Side-chain swaps in a minibinder against a bacterial RidA family protein

The target, a bacterial RidA family protein: MSSSAESGLQGERIERTRSVDGLPEPTGPYSWAVTWGRLLCISGLRGIDPATGVPVERDDDRLRLIFDHLGRILCHHGCSSRDVLATRVYVTDMARLRPPVNDAYQRFFGPDLPTRTIVEVSALNQGDSVEIEAVAALRSCPGNDGDAELAGDLAGPYGLFFV

The starting 74-residue minibinder: SANANLHREIEKAIKTLIGLIKSEDDKKELRALLKRNEALSVKNPKFMDIADEIIDGLAAIAKKNGYELIVPGR

Here is the predicted structure of the unmutated complex.
């Protein structure tokens, strides 16, 4: 018996990504990204050096690596910075970190700014100073702009960004 | 199409860098790259060769101004 639930909406499957070219393996029990429908949910990024598994020391380098990783996760899913809907920024020192975060946003997003919440927290893991999570919109759709040709197995440049 | 997407990404990247830098000479070079990209048809059989040249020029100007252009897959 073929039910509509088994052959139904393909975009309703939950898919998890734990390996992305240019990113280290996750340092704990989480995925880099999870998709459902048109949603792409991205784990908090902290600028983990893929060679060492710990955050890089300098704040500017942390931010560059955070956005490098964000861009690569987006590219893995056939997206770019223009597809990011919402972001949350966690900092341990608002006065010191908000200006370089603003600079990084201008470089990475250009005119296509997502929504943003930025808050100060008492600590981040491993003594980190900044963490950024994001939600993006996949380019899948019932028409021809979200077909499987853009999903998961695409290679090549889909997003150019500055860090 | 993939060419149309890359064409738009190049345009956005050039405009973004123009907004970030202060060097008027480098902005002039970026505007020339932008015009070259605007003249490039996504149907041009040499699209990728010409796009790569524009990206290389963009990356060089970015580096000169303290920015690194990331092109996933290269």
């Amino acid at each position: 018996m073929s039910s509509s639930a088994e052959s139904g909406l393909q975009g309703e499957r939950i898919e998890r990504t734990r390996s992305v070219d240019g990113l280290p393996e996750p340092t704990g029990p989480y995925s880099w990204a999870v998709t459902w429908g048109r949603l792409l949910c991205i784990s908090g990024l902290r600028g983990i050096d893929p060679a060492t598994g710990v955050p890089v020391e300098r704040d500017d380098d942390r931010l560059r690596l955070i956005f490098d990783h964000l861009g690569r996760i987006l590219c893995h899913h056939g997206c770019s910075s223009r597809d990011v809907l919402a972001t949350r920024v966690y900092v341990t020192d608002m006065a010191r970190l908000r200006p370089p975060v603003n600079d990084a946003y201008q470089r990475f997003f250009g005119p296509d700014l997502p929504t943003r919440t930025i808050v100060e927290v008492s600590a981040l893991n491993q003594g980190d100073s900044v963490e950024i999570e994001a939600v993006a919109a996949l380019r899948s759709c019932p028409g021809n702009d979200g077909d499987a040709e853009l999903a998961g197995d695409l290679a090549g440049p889909y997003g150019l960004f500055f860090v | 199409s993939a060419n149309a997407n890359l064409h738009r990404e190049i345009e956005k990247a050039i405009k973004t860098l123009i907004g970030l830098i202060k060097s008027e000479d480098d902005k002039k070079e970026l505007r020339a790259l932008l015009k070259r990209n605007e003249a490039l048809s996504v149907k041009n059989p040499k699209f990728m060769d010409i796009a790569d040249e524009i990206i290389d020029g963009l990356a060089a100007i970015a580096k000169k101004n303290g920015y690194e252009l990331i092109v996933p897959g290269r």

The site centers on the target's C-terminal segment, P157 to V163, and nearby helices and loops, including target C75, S80 to R82 and Q106 to D112. The binder pairs a short strand with that segment and brings its first and third helices against target L160 and F162. All structures here are computed, so every binding effect is a prediction rather than a measurement. Swaps always refer to the binder, and each variant is made from and compared with the parent sequence, the best design up to that point.

(1) The N5F+T16Q variant is predicted to bind about as well as the parent sequence, which is retained. In the binder's first helix, F5 trades a hydrogen bond to the backbone of target Y158 for packing against that residue. Q16 still meets target F162 and adds a hydrogen bond to the backbone of target F108. Binder K12, however, loses its links to target F109 and D112, so gains and losses may cancel.

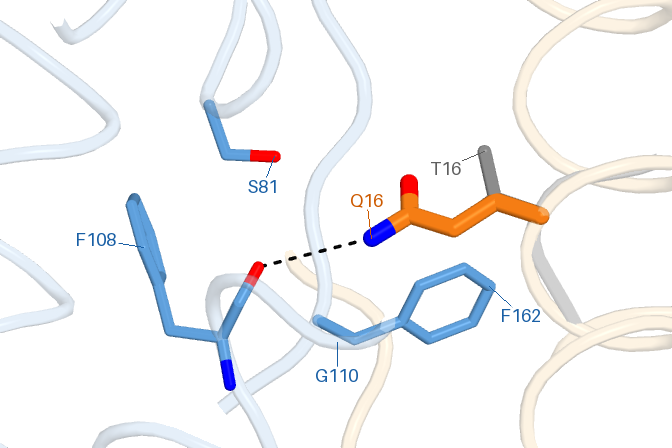
T16Q near target S81, F108 and F162, with the old binder laid onto the new pose; the old side chain is gray, the new one orange and target residues blue. These views use one predicted model apiece and draw its polar contacts as dashes; some don't hold up in repeat predictions, and the text doesn't count them.

(2) N5D+E9M, in the first helix, strongly disfavors predicted binding. Binder E9 originally hydrogen-bonds to target S80 and the backbone of target L160, whereas methionine only rests against target Y158 and L160. D5 also gives up a hydrogen bond, meeting target A155 instead. The lost polar contacts plausibly explain the decline, though neither swap is isolated.

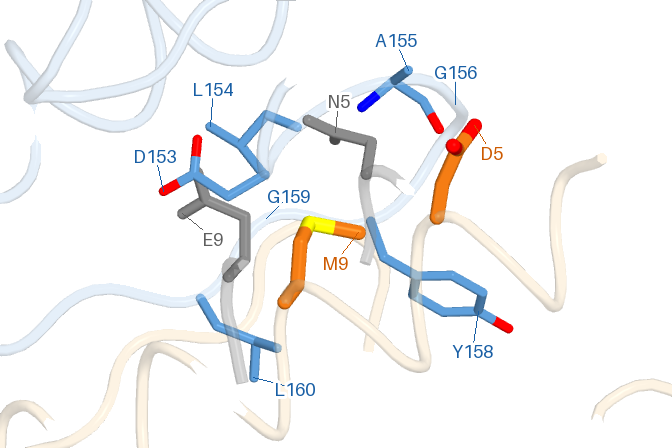
E9M and N5D beside target A155, Y158, G159 and L160.

(3) The I70L+P72S variant is expected to lose affinity. On the binder's strand, L70 keeps its backbone pairing with target F161 but exchanges contact with target V163 for target D68. S72 gains hydrogen bonds to the backbone of target Y158 and G159 while giving up proline's contact with target F161. The new bonds apparently do not repay the lost nonpolar packing.

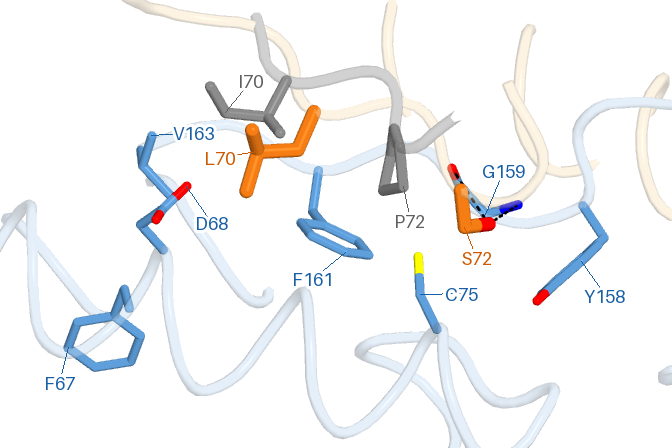
I70L and P72S with target D68, C75, G159, F161 and V163.

(4) With L58D+L69V, modelled binding gets much worse. Both binder leucines, one in the third helix and one in the strand, lie against target F162 in the parent sequence. The variant cannot be placed reliably, so its contacts are unknown, but burying a carboxylate beside an aromatic ring while shortening a neighbor is likely to be costly.

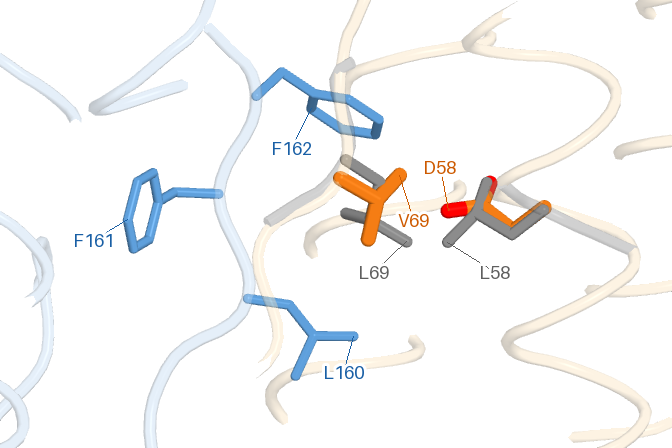
L69V and L58D near target L160, F161 and F162, with the variant laid onto the earlier design's pose.

(5) Predicted binding goes down sharply with N5E+E9A. Binder E5 replaces its hydrogen bond to target Y158 with a salt bridge to target R139. A9 only grazes target L160 and cannot reproduce the glutamate's hydrogen bonds, a loss that the new charge pair seems unable to offset.

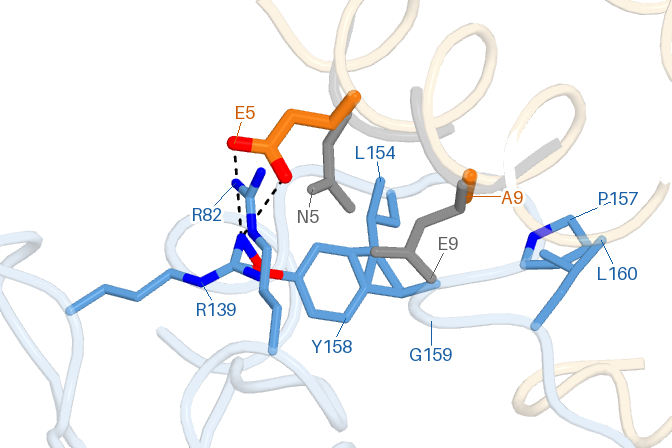
E9A and N5E among target R82, R139, Y158 and L160.

(6) Against the parent sequence, N5E+I70Q is predicted to bind more weakly. Binder E5 again leaves target Y158 for target R139, while Q70 preserves isoleucine's backbone pairing and its contacts with target F161 and V163. A polar amide may suit that hydrophobic surface less well, but either swap could be responsible.

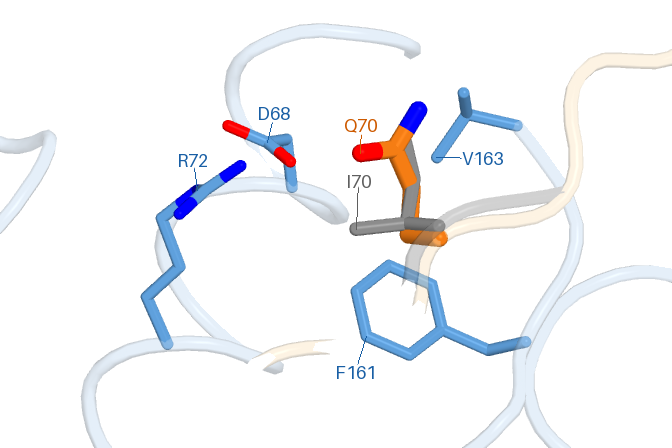
I70Q beside target D68, R72, F161 and V163.

(7) A2K+P72L favors predicted binding, and this variant becomes the parent sequence. Binder L72 keeps proline's contacts with target C75 and F161, reaches target R72 and forms a backbone hydrogen bond with target G159. Leucine offers a longer nonpolar side chain and the backbone NH that proline lacks. K2 merely brushes target Y158, where alanine had no steady contact, so the strand swap is the likelier contributor.

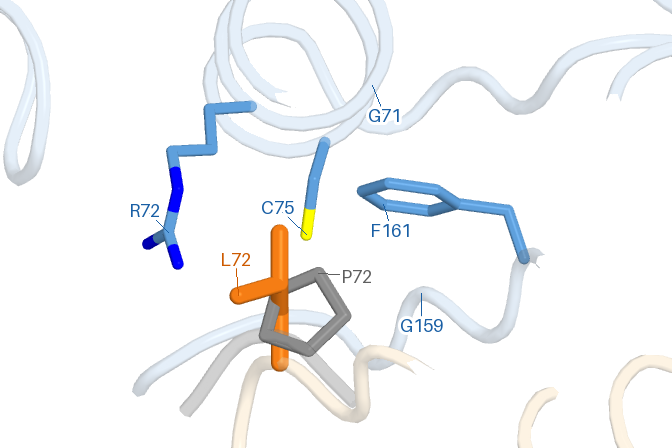
P72L with target R72, C75, G159 and F161.

(8) The N5Y+K12R variant is expected to gain affinity, and both swaps are carried forward. Binder Y5 lies against target P157, which asparagine only skimmed. R12 retains lysine's contacts with target S81 and R82, adding a hydrogen bond to the backbone of target F109 and a salt bridge with target D112; its broad guanidinium group can serve several partners at once. Binder E9 also shifts from target L160 to a salt bridge with target R82. Any of these changes may contribute.

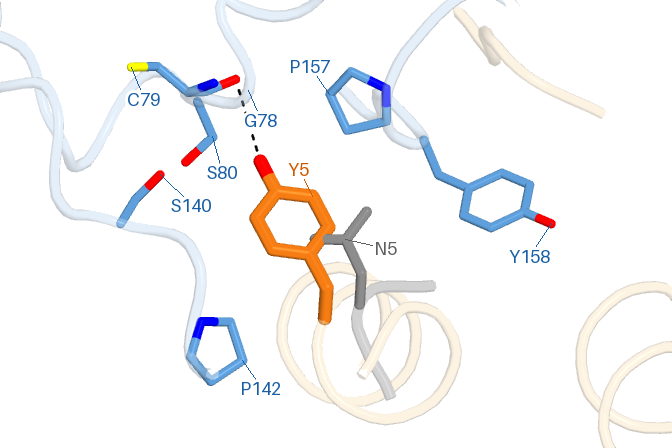
N5Y near target S80, P157 and Y158.

(9) With L6E+L20V+E68K, computed binding stays about where it was, and the parent sequence stands. Binder E6 meets target Y158 as leucine did, while the shorter V20 keeps target Q106 but loses target R107. In the loop, K68 no longer packs against target V163 yet preserves their backbone hydrogen bond, which may explain why a charge reversal is tolerated.

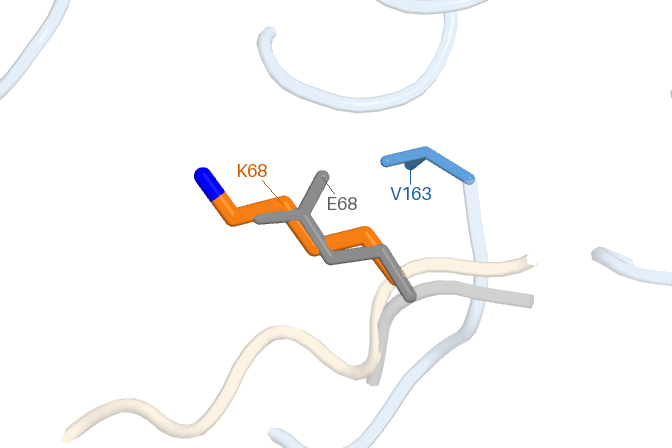
E68K beside target V163.

(10) Modelled binding goes down with A4V+A13F. Binder position 4 makes no steady target contact before or after. F13 adds target F161 to alanine's contacts with target L160 and F162, but elsewhere on the first helix Y5, R12 and L20 each lose a contact. The bulky ring may nudge the helix out of its preferred position.

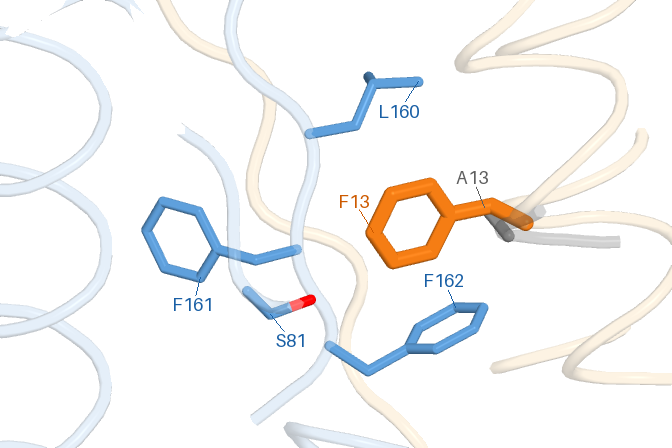
A13F with target S81, L160, F161 and F162.

(11) Relative to the parent sequence, E9M+L72Y is predicted to bind far more weakly. Binder M9 loses the salt bridge with target R82 and makes only glancing contact with target S80 and L160. Y72 keeps leucine's contacts and adds hydrogen bonds to target D68 and R72. The missing glutamate is a plausible cause, as in variants 2 and 5, although the larger, more polar tyrosine may also fit poorly.

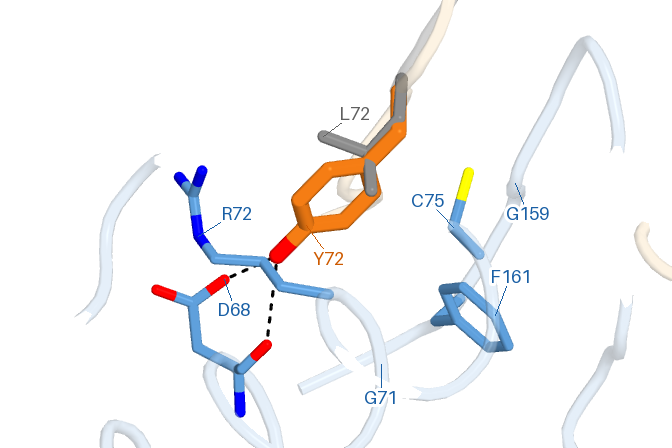
L72Y among target D68, R72, C75 and F161.

(12) L69K+I70L, within the binder's strand, strongly disfavors modelled binding. In the parent sequence, L69 nestles against target L160, F161 and F162, and I70 against target F161 and V163. No dependable arrangement emerges for the variant. A charged lysine in this hydrophobic cluster is the probable difficulty, though I70L may share the cost.

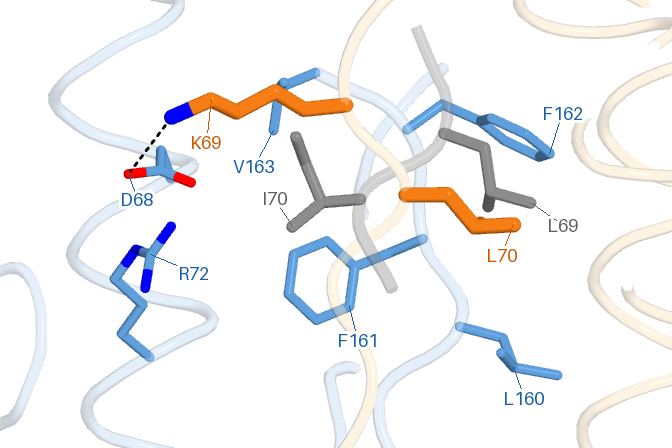
I70L and L69K with target L160, F161, F162 and V163.

(13) The E68Q+L72H variant is expected to lose much of its affinity. Binder Q68 holds the same contacts with target V163, and H72 retains leucine's partners while touching target G71 and hydrogen-bonding to target D68. These contacts do not explain so large a drop. One possibility is that burying a polar imidazole beside target C75 and F161 costs more than its hydrogen bond returns.

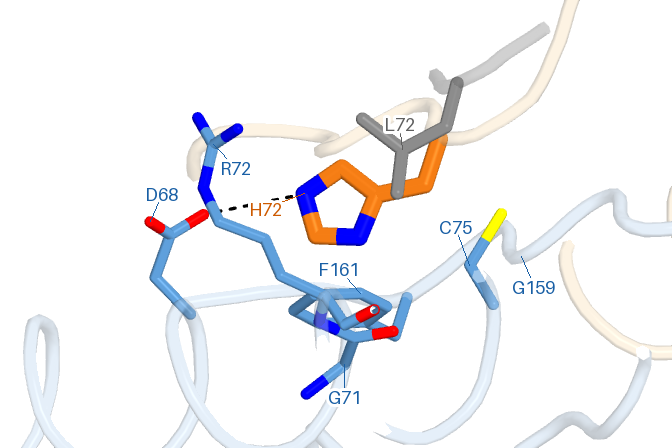
L72H near target D68, G71, C75 and F161.

(14) With K15E+T16I+Y67Q, predicted binding gets better, giving a new parent sequence. Binder position 15 has no steady target contact either way, I16 meets target G110 and F162 as threonine did, and Q67 only grazes target R107, against which tyrosine had packed. Isoleucine may suit the aromatic neighbor better than threonine does, but the contacts show no clear gain and no single swap can be credited.

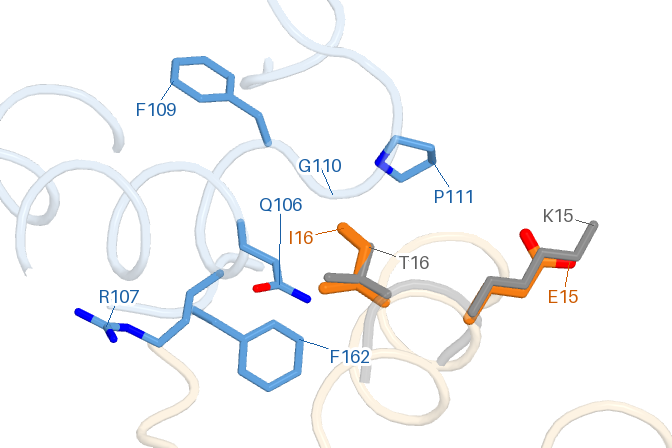
T16I and K15E with target R107, G110 and F162.

(15) Computed binding goes down with E9Q+A62V. Binder Q9 replaces the salt bridge to target R82 with a hydrogen bond to the backbone of target Y158, while V62, in the third helix, meets target F162 more fully than alanine. Because glutamine is close to glutamate in shape, the result suggests that the charge matters, although crowding by valine cannot be excluded.

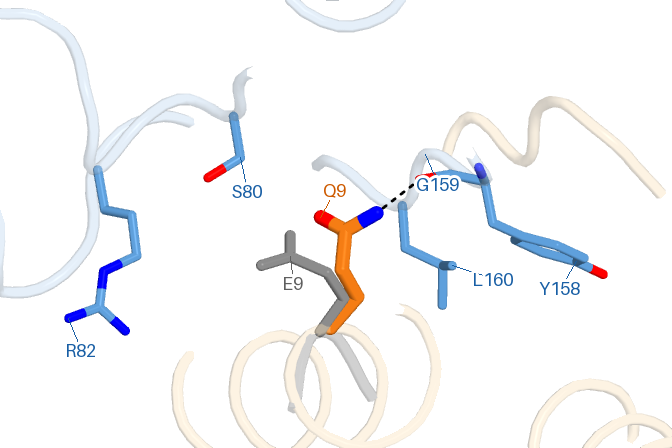
E9Q beside target S80, R82 and Y158.

(16) The E38K+L72I variant and the parent sequence are predicted to bind about equally, so neither swap is kept. Binder position 38, in the second helix, has no steady target contact in either form. I72 reproduces leucine's packing and its backbone bond to target G159, suggesting that either aliphatic shape suits this patch.

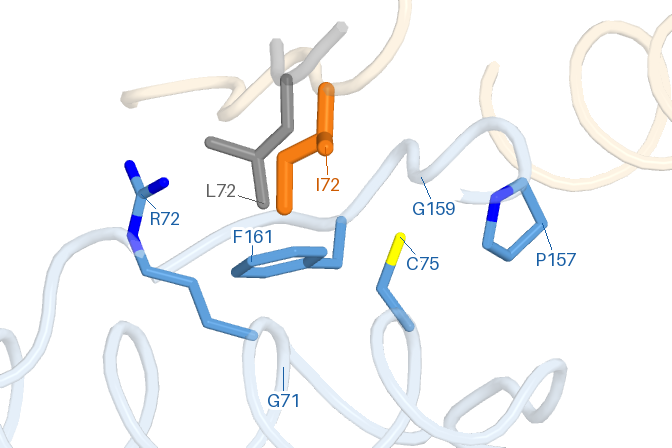
L72I with target R72, C75, G159 and F161.

(17) L6V+L69R strongly disfavors predicted binding. The swaps replace binder leucines that lie against target Y158 and target L160 to F162, respectively, and the modelled complex is too uncertain to show new contacts. As in variant 12, a charge at binder position 69 probably disrupts the hydrophobic center of the interface.

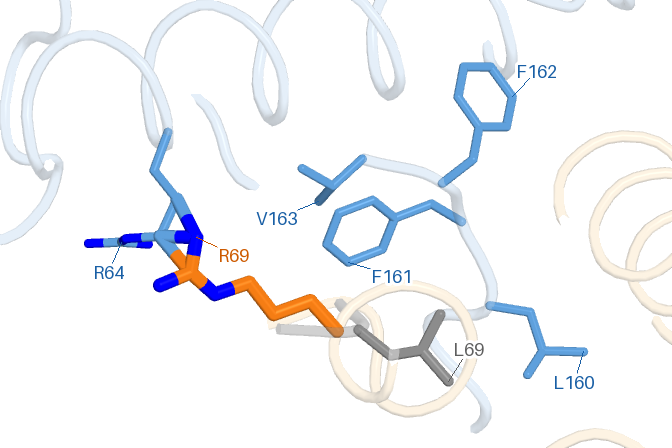
L69R near target R64, L160, F161 and F162.

(18) The S1R+R8D variant is expected to keep roughly the affinity of the parent sequence, which remains in place. Binder R1 leans on target L150 instead of making a backbone hydrogen bond to target E149. D8 removes a positive charge close to target R82, and binder E9 gains a salt bridge with target R139. These seemingly helpful electrostatic changes bring no net benefit, for reasons the contacts leave open.

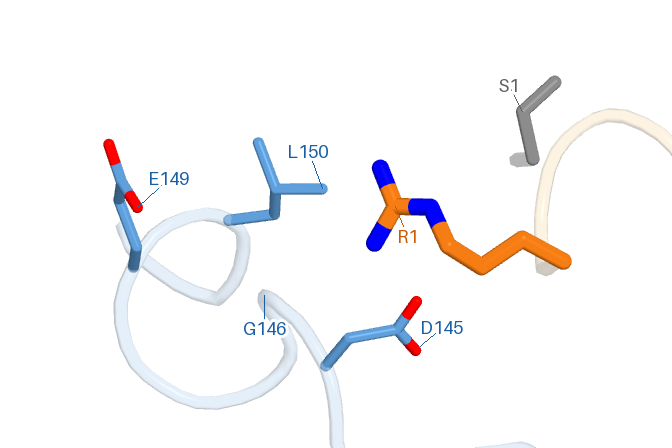
S1R beside target E149 and L150.

(19) Predicted binding stays essentially level with Y5S+E68K, and the swaps are not adopted. Binder S5 loses the contact that tyrosine makes with target R139 in the parent sequence, while K68 keeps both packing and backbone pairing with target V163. This tolerance hints, without proving it, that K12R mattered more than N5Y in variant 8.

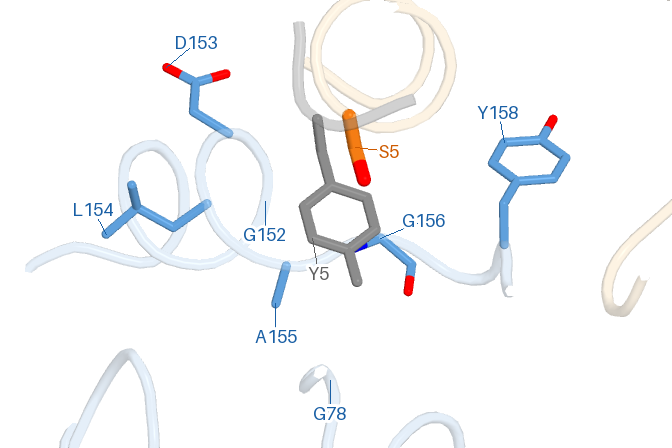
Y5S near target G78, L154, A155 and Y158.

The best design overall is variant 14, which carries A2K+N5Y+K12R+K15E+T16I+Y67Q+P72L and is predicted to bind far better than the starting design, with a confidently modelled interface.

Its sequence is: SKNAYLHREIERAIEILIGLIKSEDDKKELRALLKRNEALSVKNPKFMDIADEIIDGLAAIAKKNGQELIVLGR

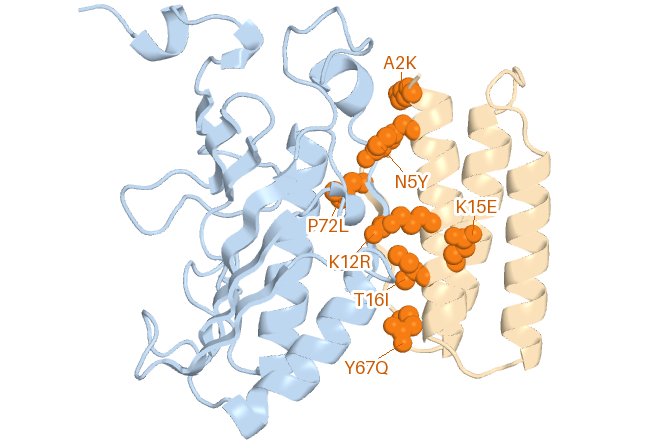
The whole final complex, with the target pale blue, the binder pale orange and side chains that differ from the start as orange spheres.

The predictions favor a binder that pairs its backbone with the target's C-terminal strand and surrounds it with nonpolar side chains. Binder L69 sits at the center, against target L160 to F162, and I70 covers target F161 and V163. Binder position 72 does best with leucine or isoleucine beside target C75 and F161. Along the binder's first helix, the favored combination is glutamate at 9 for target R82, arginine at 12 for target S81, F109 and D112, a small residue at 13, and nonpolar residues at 16 and 17 over target F162. Binder positions 1, 8, 38 and 68 appear more permissive, and position 5 accepts both aromatic and small neutral residues.

The predictions disfavor charge at binder positions 58 and 69, loss of the glutamate at 9, bulk at 13, and polar side chains at 70 or 72, even where these add hydrogen bonds. Because every variant combines swaps, each of these preferences is an inference from the overall pattern.